The target is a coiled coil domain-containing protein from the cyanobacterial order Nostocales, and the sequence here may be just one domain of it. The site is a helical surface, and the binder is a nanobody.

Target sequence: MKTKEEYQAEMEEQISKLHTKIDELKVQASLAKADAKDKYHEQIEVLNDKYAVAREKLQELKASSGNAWQDIRAGLESAWDELQTSFKRASTHFK

Starting nanobody: QVQLVESGGGLVQAGGSLRLSCAASGFTEPPEIMAWYRQAPGKQRELVAAISKTGPWGYADFVKGRFTISRGNAKNTVYLQMNSLSVEDTAVYYCATEDITRYSDDASYWGQGTQVTVSS

Computed backbone of the complex, before any changes:
């Protein structure tokens, strides 16, 4: 069984790596032609929203004490799964 | 108050190099995208290079490997190393920030620009 600190560090690293991949899409959007920009911005807005939810859950977990983090963990994992699924879907619209 | 201040422009011979710097201040959080644009006399402003908060970057096609964008350690400073300069690179170079989550035609904030002049 992982400690809170071990779980927190692993989740932070995974969310951070996905953040960098989202930033790759943001750069593509900056360079895109005008007719493609609206589509890219819509995809990025969805990803930014889901990333924000995962970050909020991670911060809530980090701030918890005792065994309360285990009650928060399920929500964080759900938010992470949603973010990963949305990233995979969004990335199909980028080259 | 948000400010972007460019420096490093000047006169350089064709084939030469310059390094531009952009210092950003007044932001609560590092900007999502920082970019270099340029505008030659009588031409429209055009994107040169962009770099994101976490590192990923990209260039306009005309750069063809000659320029390198980078971000400083504090992520509030952006650089543009320009090599193999030609007369066609003569322009005012602008630092700008972009918020990709907003549907806007232009960047959110702009510097006042730094002149780059390439002589043959």
């Amino acid at each position: 069984m992982k400690t809170k600190e071990e779980y927190q560090a692993e989740m932070e690293e995974q969310i951070s790596k996905l953040h960098t991949k989202i930033d790759e899409l943001k750069v593509q959007a900056s360079l895109a032609k005008a007719d493609a920009k609206d589509k890219y911005h819509e995809q990025i807005e969805v990803l930014n929203d889901k990333y924000a939810v995962a970050r909020e859950k991670l911060q809530e977990l980090k701030a918890s004490s005792g065994n309360a983090w285990q009650d928060i963990r399920a929500g964080l994992e759900s938010a992470w799964d949603e973010l990963q699924t949305s990233f995979k879907r969004a990335s199909t619209h980028f080259k | 108050q948000v400010q972007l201040v460019e420096s490093g422009g000047g006169l350089v011979q064709a084939g030469g190099s310059l390094r531009l710097s952009c210092a950003a201040s007044g932001f609560t959080e590092p900007p999502e995208i920082m970019a270099w644009y340029r505008q030659a006399p009588g031409k429209q402003r055009e994107l040169v290079a962009a770099i994101s908060k976490t590192g990923p970057w990209g260039y306009a096609d005309f750069v063809k490997g000659r320029f390198t964008i980078s971000r400083g350690n504090a992520k509030n400073t952006v650089y543009l190393q320009m090599n193999s300069l030609s007369v066609e690179d003569t322009a005012v170079y602008y630092c700008a920030t972009e918020d990709i989550t907003r549907y806007s035609d232009d960047a959110s904030y702009w510097g006042q620009g730094t002149q780059v002049t390439v002589s043959s």

The site mixes charged and nonpolar side chains along two stretches of the target, H19 to L31 and K37 to N48. In the starting nanobody, CDR1 forms a salt bridge from E32 to target K26, while I33 rests against K26 and V27. In CDR2, S52, T54 and P56 gather around target D23. Framework residue L47 covers target S30 and L31. From CDR3, E98 hydrogen-bonds to target S30, and I100 lies against K26 and I44.

Every structure and binding outcome here is a prediction, with no experimental measurement behind it. Each round mutates the best design so far, called the reference, and is ranked against it.

Round 1 tries S52M/E98D, and predicted binding gets much worse. The variant has no reliable pose, so only the old contacts can guide us. Methionine may be too long for the place serine occupies against target D23, and the shorter aspartate may miss the hydrogen bond to target S30. Either mutation could be responsible.

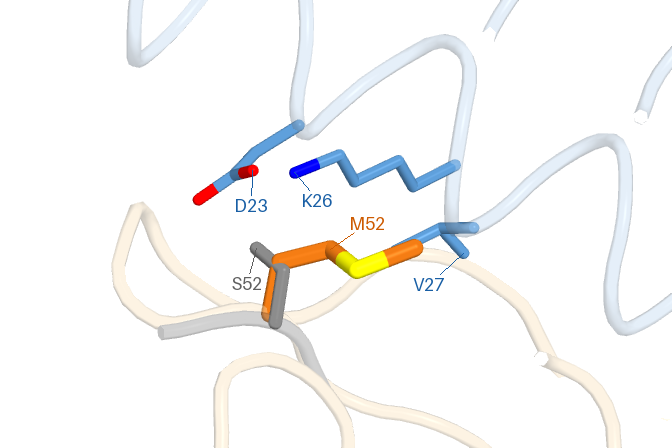
S52M laid onto the reference pose near target D23, K26 and V27, with the old side chain gray, the new one orange and target residues blue. Here and below, any dashes link polar atoms that lie close in one sampled model; a bond that most other predictions lack is treated as absent in the text.

For the T101V/Y103I variant of round 2, predicted affinity declines. Binder T101 only grazes target E45 and N48, whereas V101 gains a backbone hydrogen bond to H41. However, position 103 gives up its faint contact with target E45, binder I33 loses K26, and binder I100 loses I44. These losses may outweigh the new bond, and the starting design remains the reference.

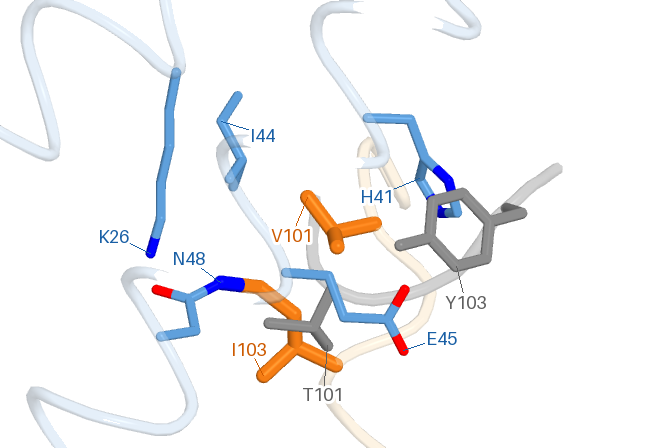
T101V/Y103I near target K26, H41, I44, E45 and N48, with the old binder laid onto the new pose.

Round 3 brings E98L/S104G. The predicted verdict is an improved binder. Leucine trades the hydrogen bond to target S30 for a light touch, and glycine brushes target H41 where serine had no steady partner. Next door, binder D105 gains a salt bridge to target K37 and a hydrogen bond to H41, while binder E32 settles against K26. A more flexible loop might let D105 reach its partners, though neither mutation is tested alone. Both carry forward into the new reference.

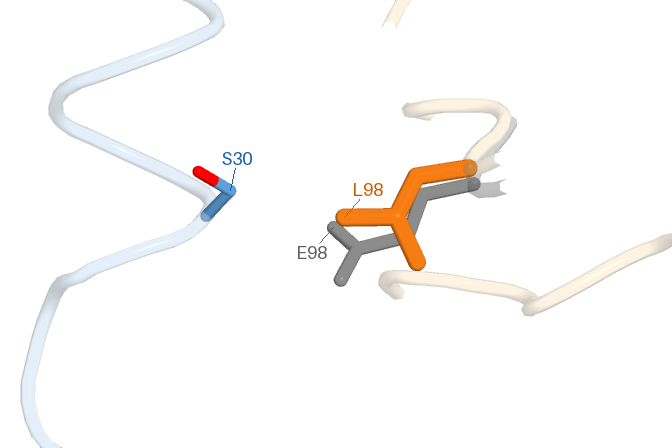
E98L beside target S30.

When it comes to P56N/G104A in round 4, modelled binding gets far worse, with no dependable pose. In the reference, P56 lies against target T20, D23 and E24, and G104 skims H41. Asparagine removes a rigid ring from one loop while alanine restricts the backbone of another, and either could disturb the fit.

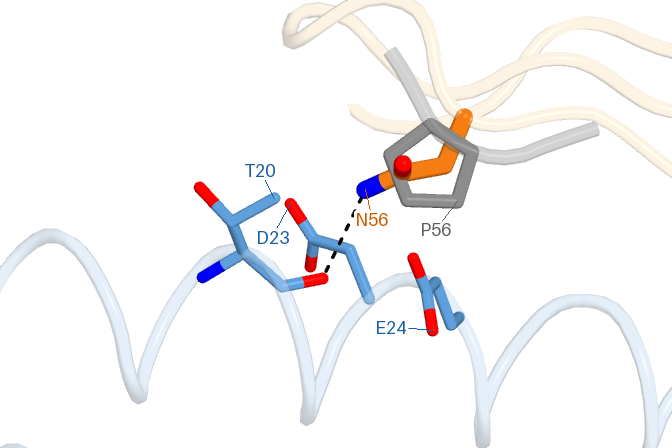
P56N with target T20, D23 and E24.

For S52R/I100M in round 5, computed affinity falls steeply. Arginine looks like a natural partner for target D23, but it is much bulkier than the serine that sits there. Methionine, meanwhile, puts a flexible chain where branched I100 meets target K26, H41 and I44. With no convincing bound structure, crowding and lost packing both remain guesses.

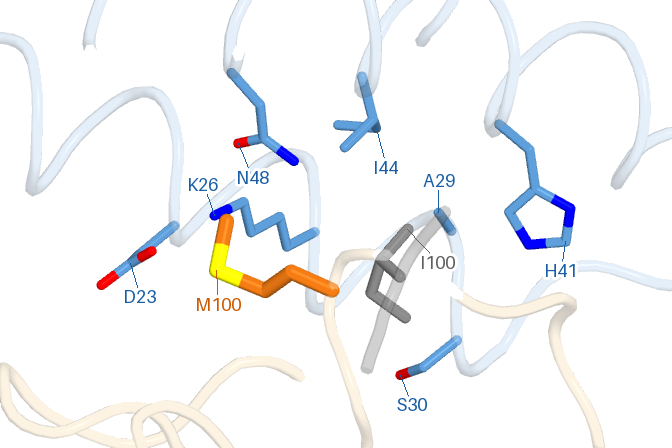
I100M laid onto the reference pose, among target residues including K26, H41, I44 and N48.

The entry for round 6 is A50G/L98F, predicted to be a severely impaired binder. The original residues make only glancing contacts, A50 with target V27 and S30, and L98 with S30, yet the variant cannot be placed with confidence. Glycine may loosen the base of CDR2, or the aromatic ring may need more room than is available.

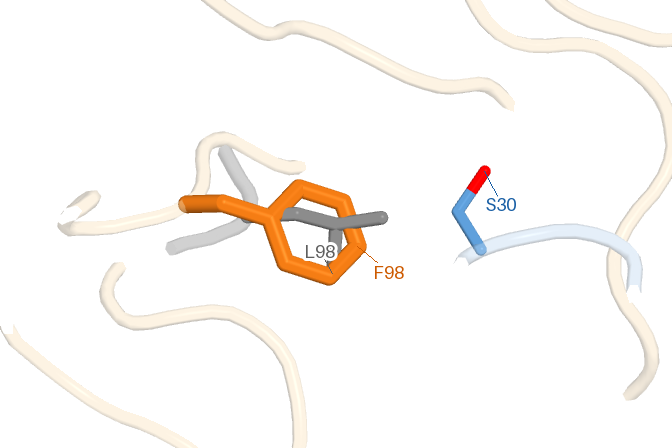
L98F laid onto the reference pose beside target S30.

With P56T alone in round 7, predicted binding gets much worse. Replacing the proline that lies against target T20, D23 and E24 is enough to leave no trustworthy pose. Its ring probably provides both a compact contact surface and a fixed bend in CDR2, a combination that neither threonine nor asparagine offers.

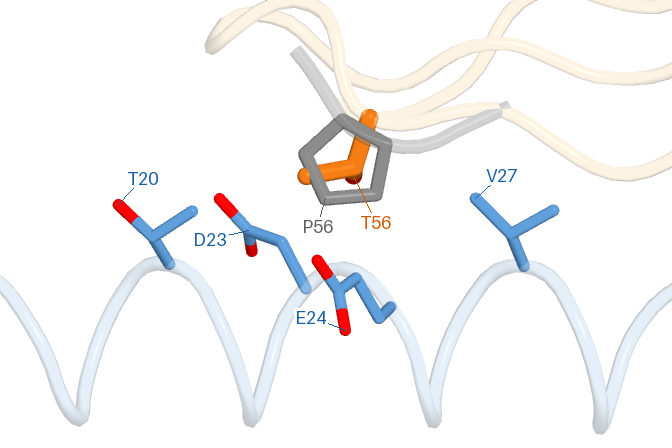
P56T with target T20, D23, E24 and V27.

For round 8's I33D/R102E, expected affinity drops sharply, and no clear binding mode emerges. In the reference, I33 leans on target K26, while R102 lies along target E45 and makes a backbone hydrogen bond with it. Aspartate takes away nonpolar surface, and glutamate puts a negative charge near the acidic E45. Both are plausible costs.

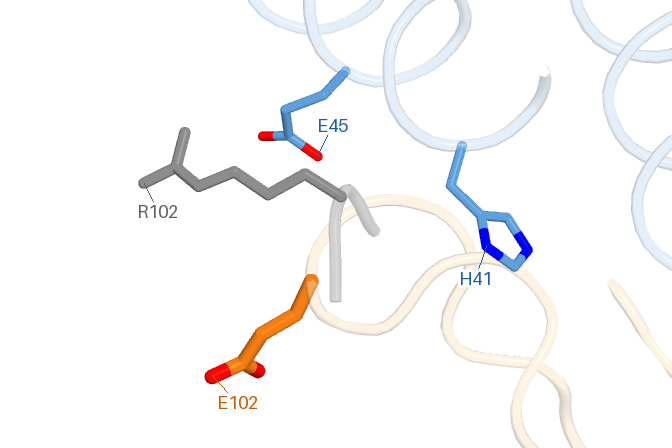
R102E laid onto the reference pose near target H41 and E45.

Round 9 tests S52Y/R102S, and the computed verdict is a heavily impaired binder with no settled pose. Serine at 102 probably cannot cover target E45 as arginine does. Tyrosine is another large replacement for S52 beside target D23, which suggests limited space there, although each of these replacements has come with a second mutation.

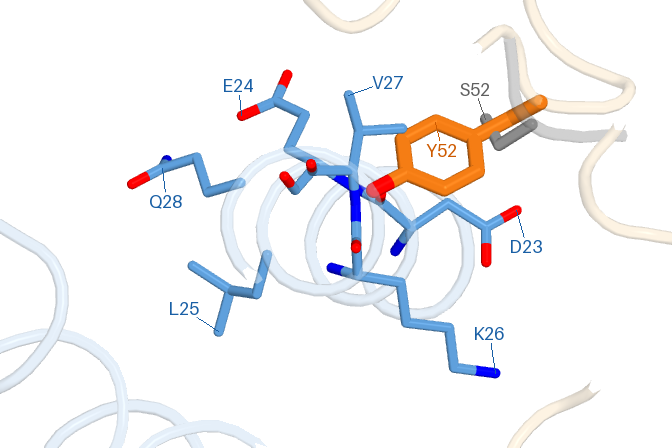
S52Y laid onto the reference pose along target D23 to Q28.

As for W57V in round 10, predicted binding gets better. Tryptophan and valine both make only slight contact with target V27, and binder I100 actually loses its contact with K26, so the contacts do not explain the gain. The smaller, branched residue may suit the local backbone. W57V joins the reference.

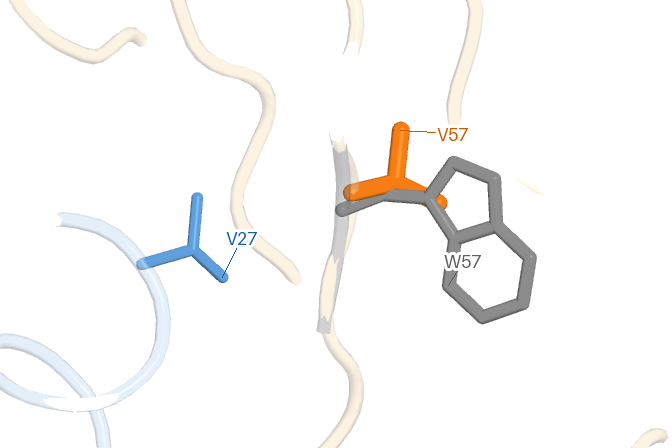
W57V beside target V27.

For E32D/K53R in round 11, modelled affinity improves. Aspartate keeps the salt bridge to target K26 and also nestles against that lysine, while position 53 stays at the fringe of target D23. Binder I100 regains K26 and lets go of H41. The shorter acid may make a snugger charge pair, though this round cannot separate the two mutations. Both enter the reference.

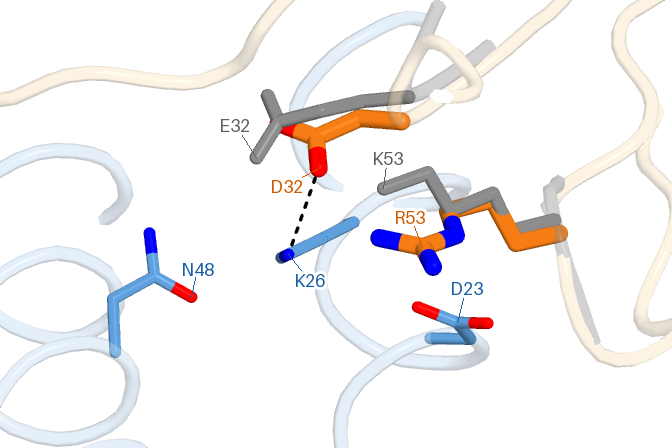
E32D/K53R with target D23, K26 and N48.

Round 12's entry is R102K, predicted to be a roughly equivalent binder. Lysine still lies against target E45 but lacks arginine's salt bridge to it. A long, positive side chain seems sufficient here, even without that particular bond. The reference keeps R102.

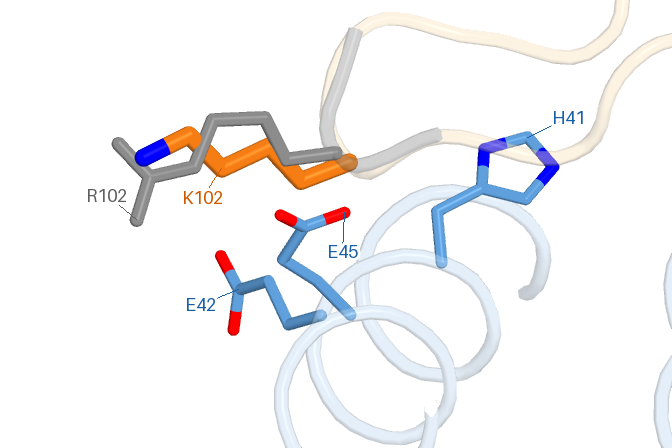
R102K with target H41, E42 and E45.

When round 13 restores two earlier residues with D32E/V57W, predicted binding gets far worse. Glutamate still touches and pairs with target K26, but now brings its negative charge close to target D23. Position 57 grazes V27 as before. Elsewhere, binder T54 loses its backbone hydrogen bond to D23, and binder D105 no longer rests against H41. Charge repulsion may be adding to the cost of undoing W57V.

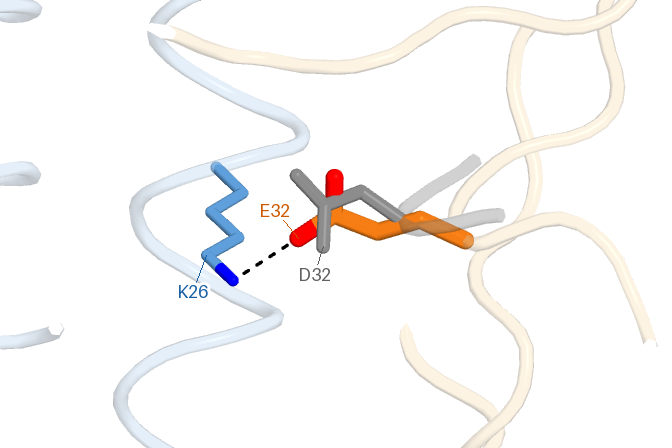
D32E beside target K26.

For S52A in round 14, computed affinity holds about steady. Alanine sits against target D23 just as serine does, so the hydroxyl appears dispensable. Alongside the methionine, arginine and tyrosine variants, this points to small size as the likely requirement. The reference retains S52.

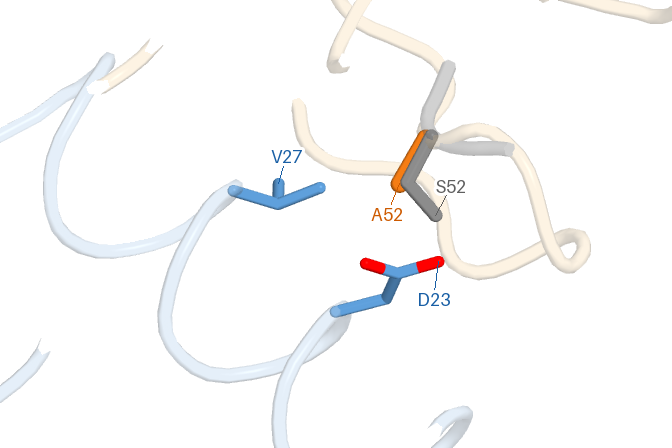
S52A with target D23 and V27.

Round 16's predecessor, round 15, pairs R53K/V57W, and the predicted verdict is an impaired binder. Lysine brushes target H19 as well as D23, and position 57 stays marginal at V27. Binder D32 loses its close packing with K26, and binder I33 loses V27. Tryptophan's return could account for the decline. Since round 13 shares V57W and falls further, D32 probably matters more than R53.

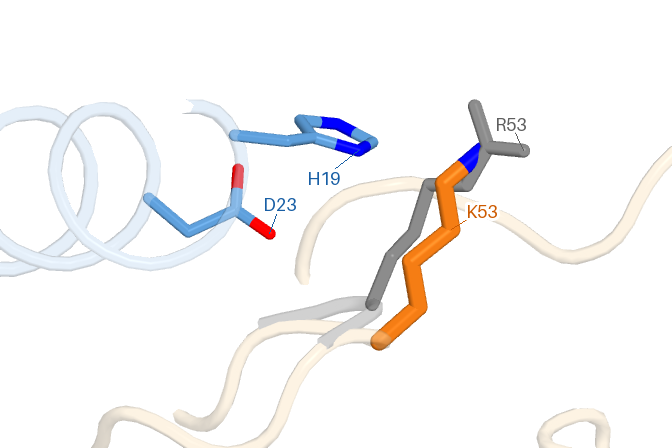
R53K with target H19 and D23.

With P56N/Y59I in round 16, expected binding gets much worse, and the pose is uncertain. Binder Y59 has only a passing contact with target L31, whereas P56 is seated against T20, D23 and E24. Given the P56T result, losing proline is the likelier cause, though Y59I may contribute.

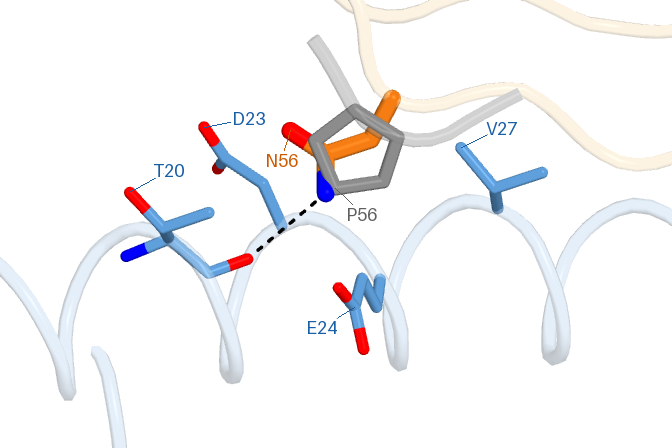
P56N with target T20, D23, E24 and V27.

The best design in the series is the reference from round 11, carrying E32D/K53R/W57V/E98L/S104G. Its predicted binding ranks far above that of the start, and its interface is modelled with moderate confidence.

Final nanobody: QVQLVESGGGLVQAGGSLRLSCAASGFTEPPDIMAWYRQAPGKQRELVAAISRTGPVGYADFVKGRFTISRGNAKNTVYLQMNSLSVEDTAVYYCATLDITRYGDDASYWGQGTQVTVSS

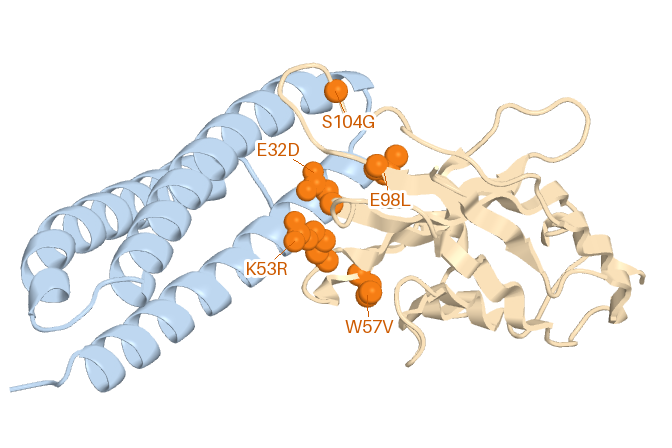
The whole final complex, with the target pale blue, the binder pale orange and side chains that differ from the start as orange spheres.

The predictions favor a binder with a compact CDR2 around target D23. That means serine or alanine at 52, threonine at 54 to hydrogen-bond with D23, and proline at 56. Valine does better than tryptophan at 57. Target K26 is best served by a short acid at binder position 32, together with nonpolar I33 and I100, while L47 covers target S30 and L31. The case for T54 and L47 rests on contacts alone, since neither is mutated.

In CDR3, the predictions favor arginine or lysine at 102 beside target E45, and L98 with G104, a pairing in which the acidic D105 reaches target K37 and H41. They argue most directly against replacing P56. With less certainty, because the mutations come in pairs, they also discourage bulk at 52, a longer acid at 32, and negative charge at 33 or 102.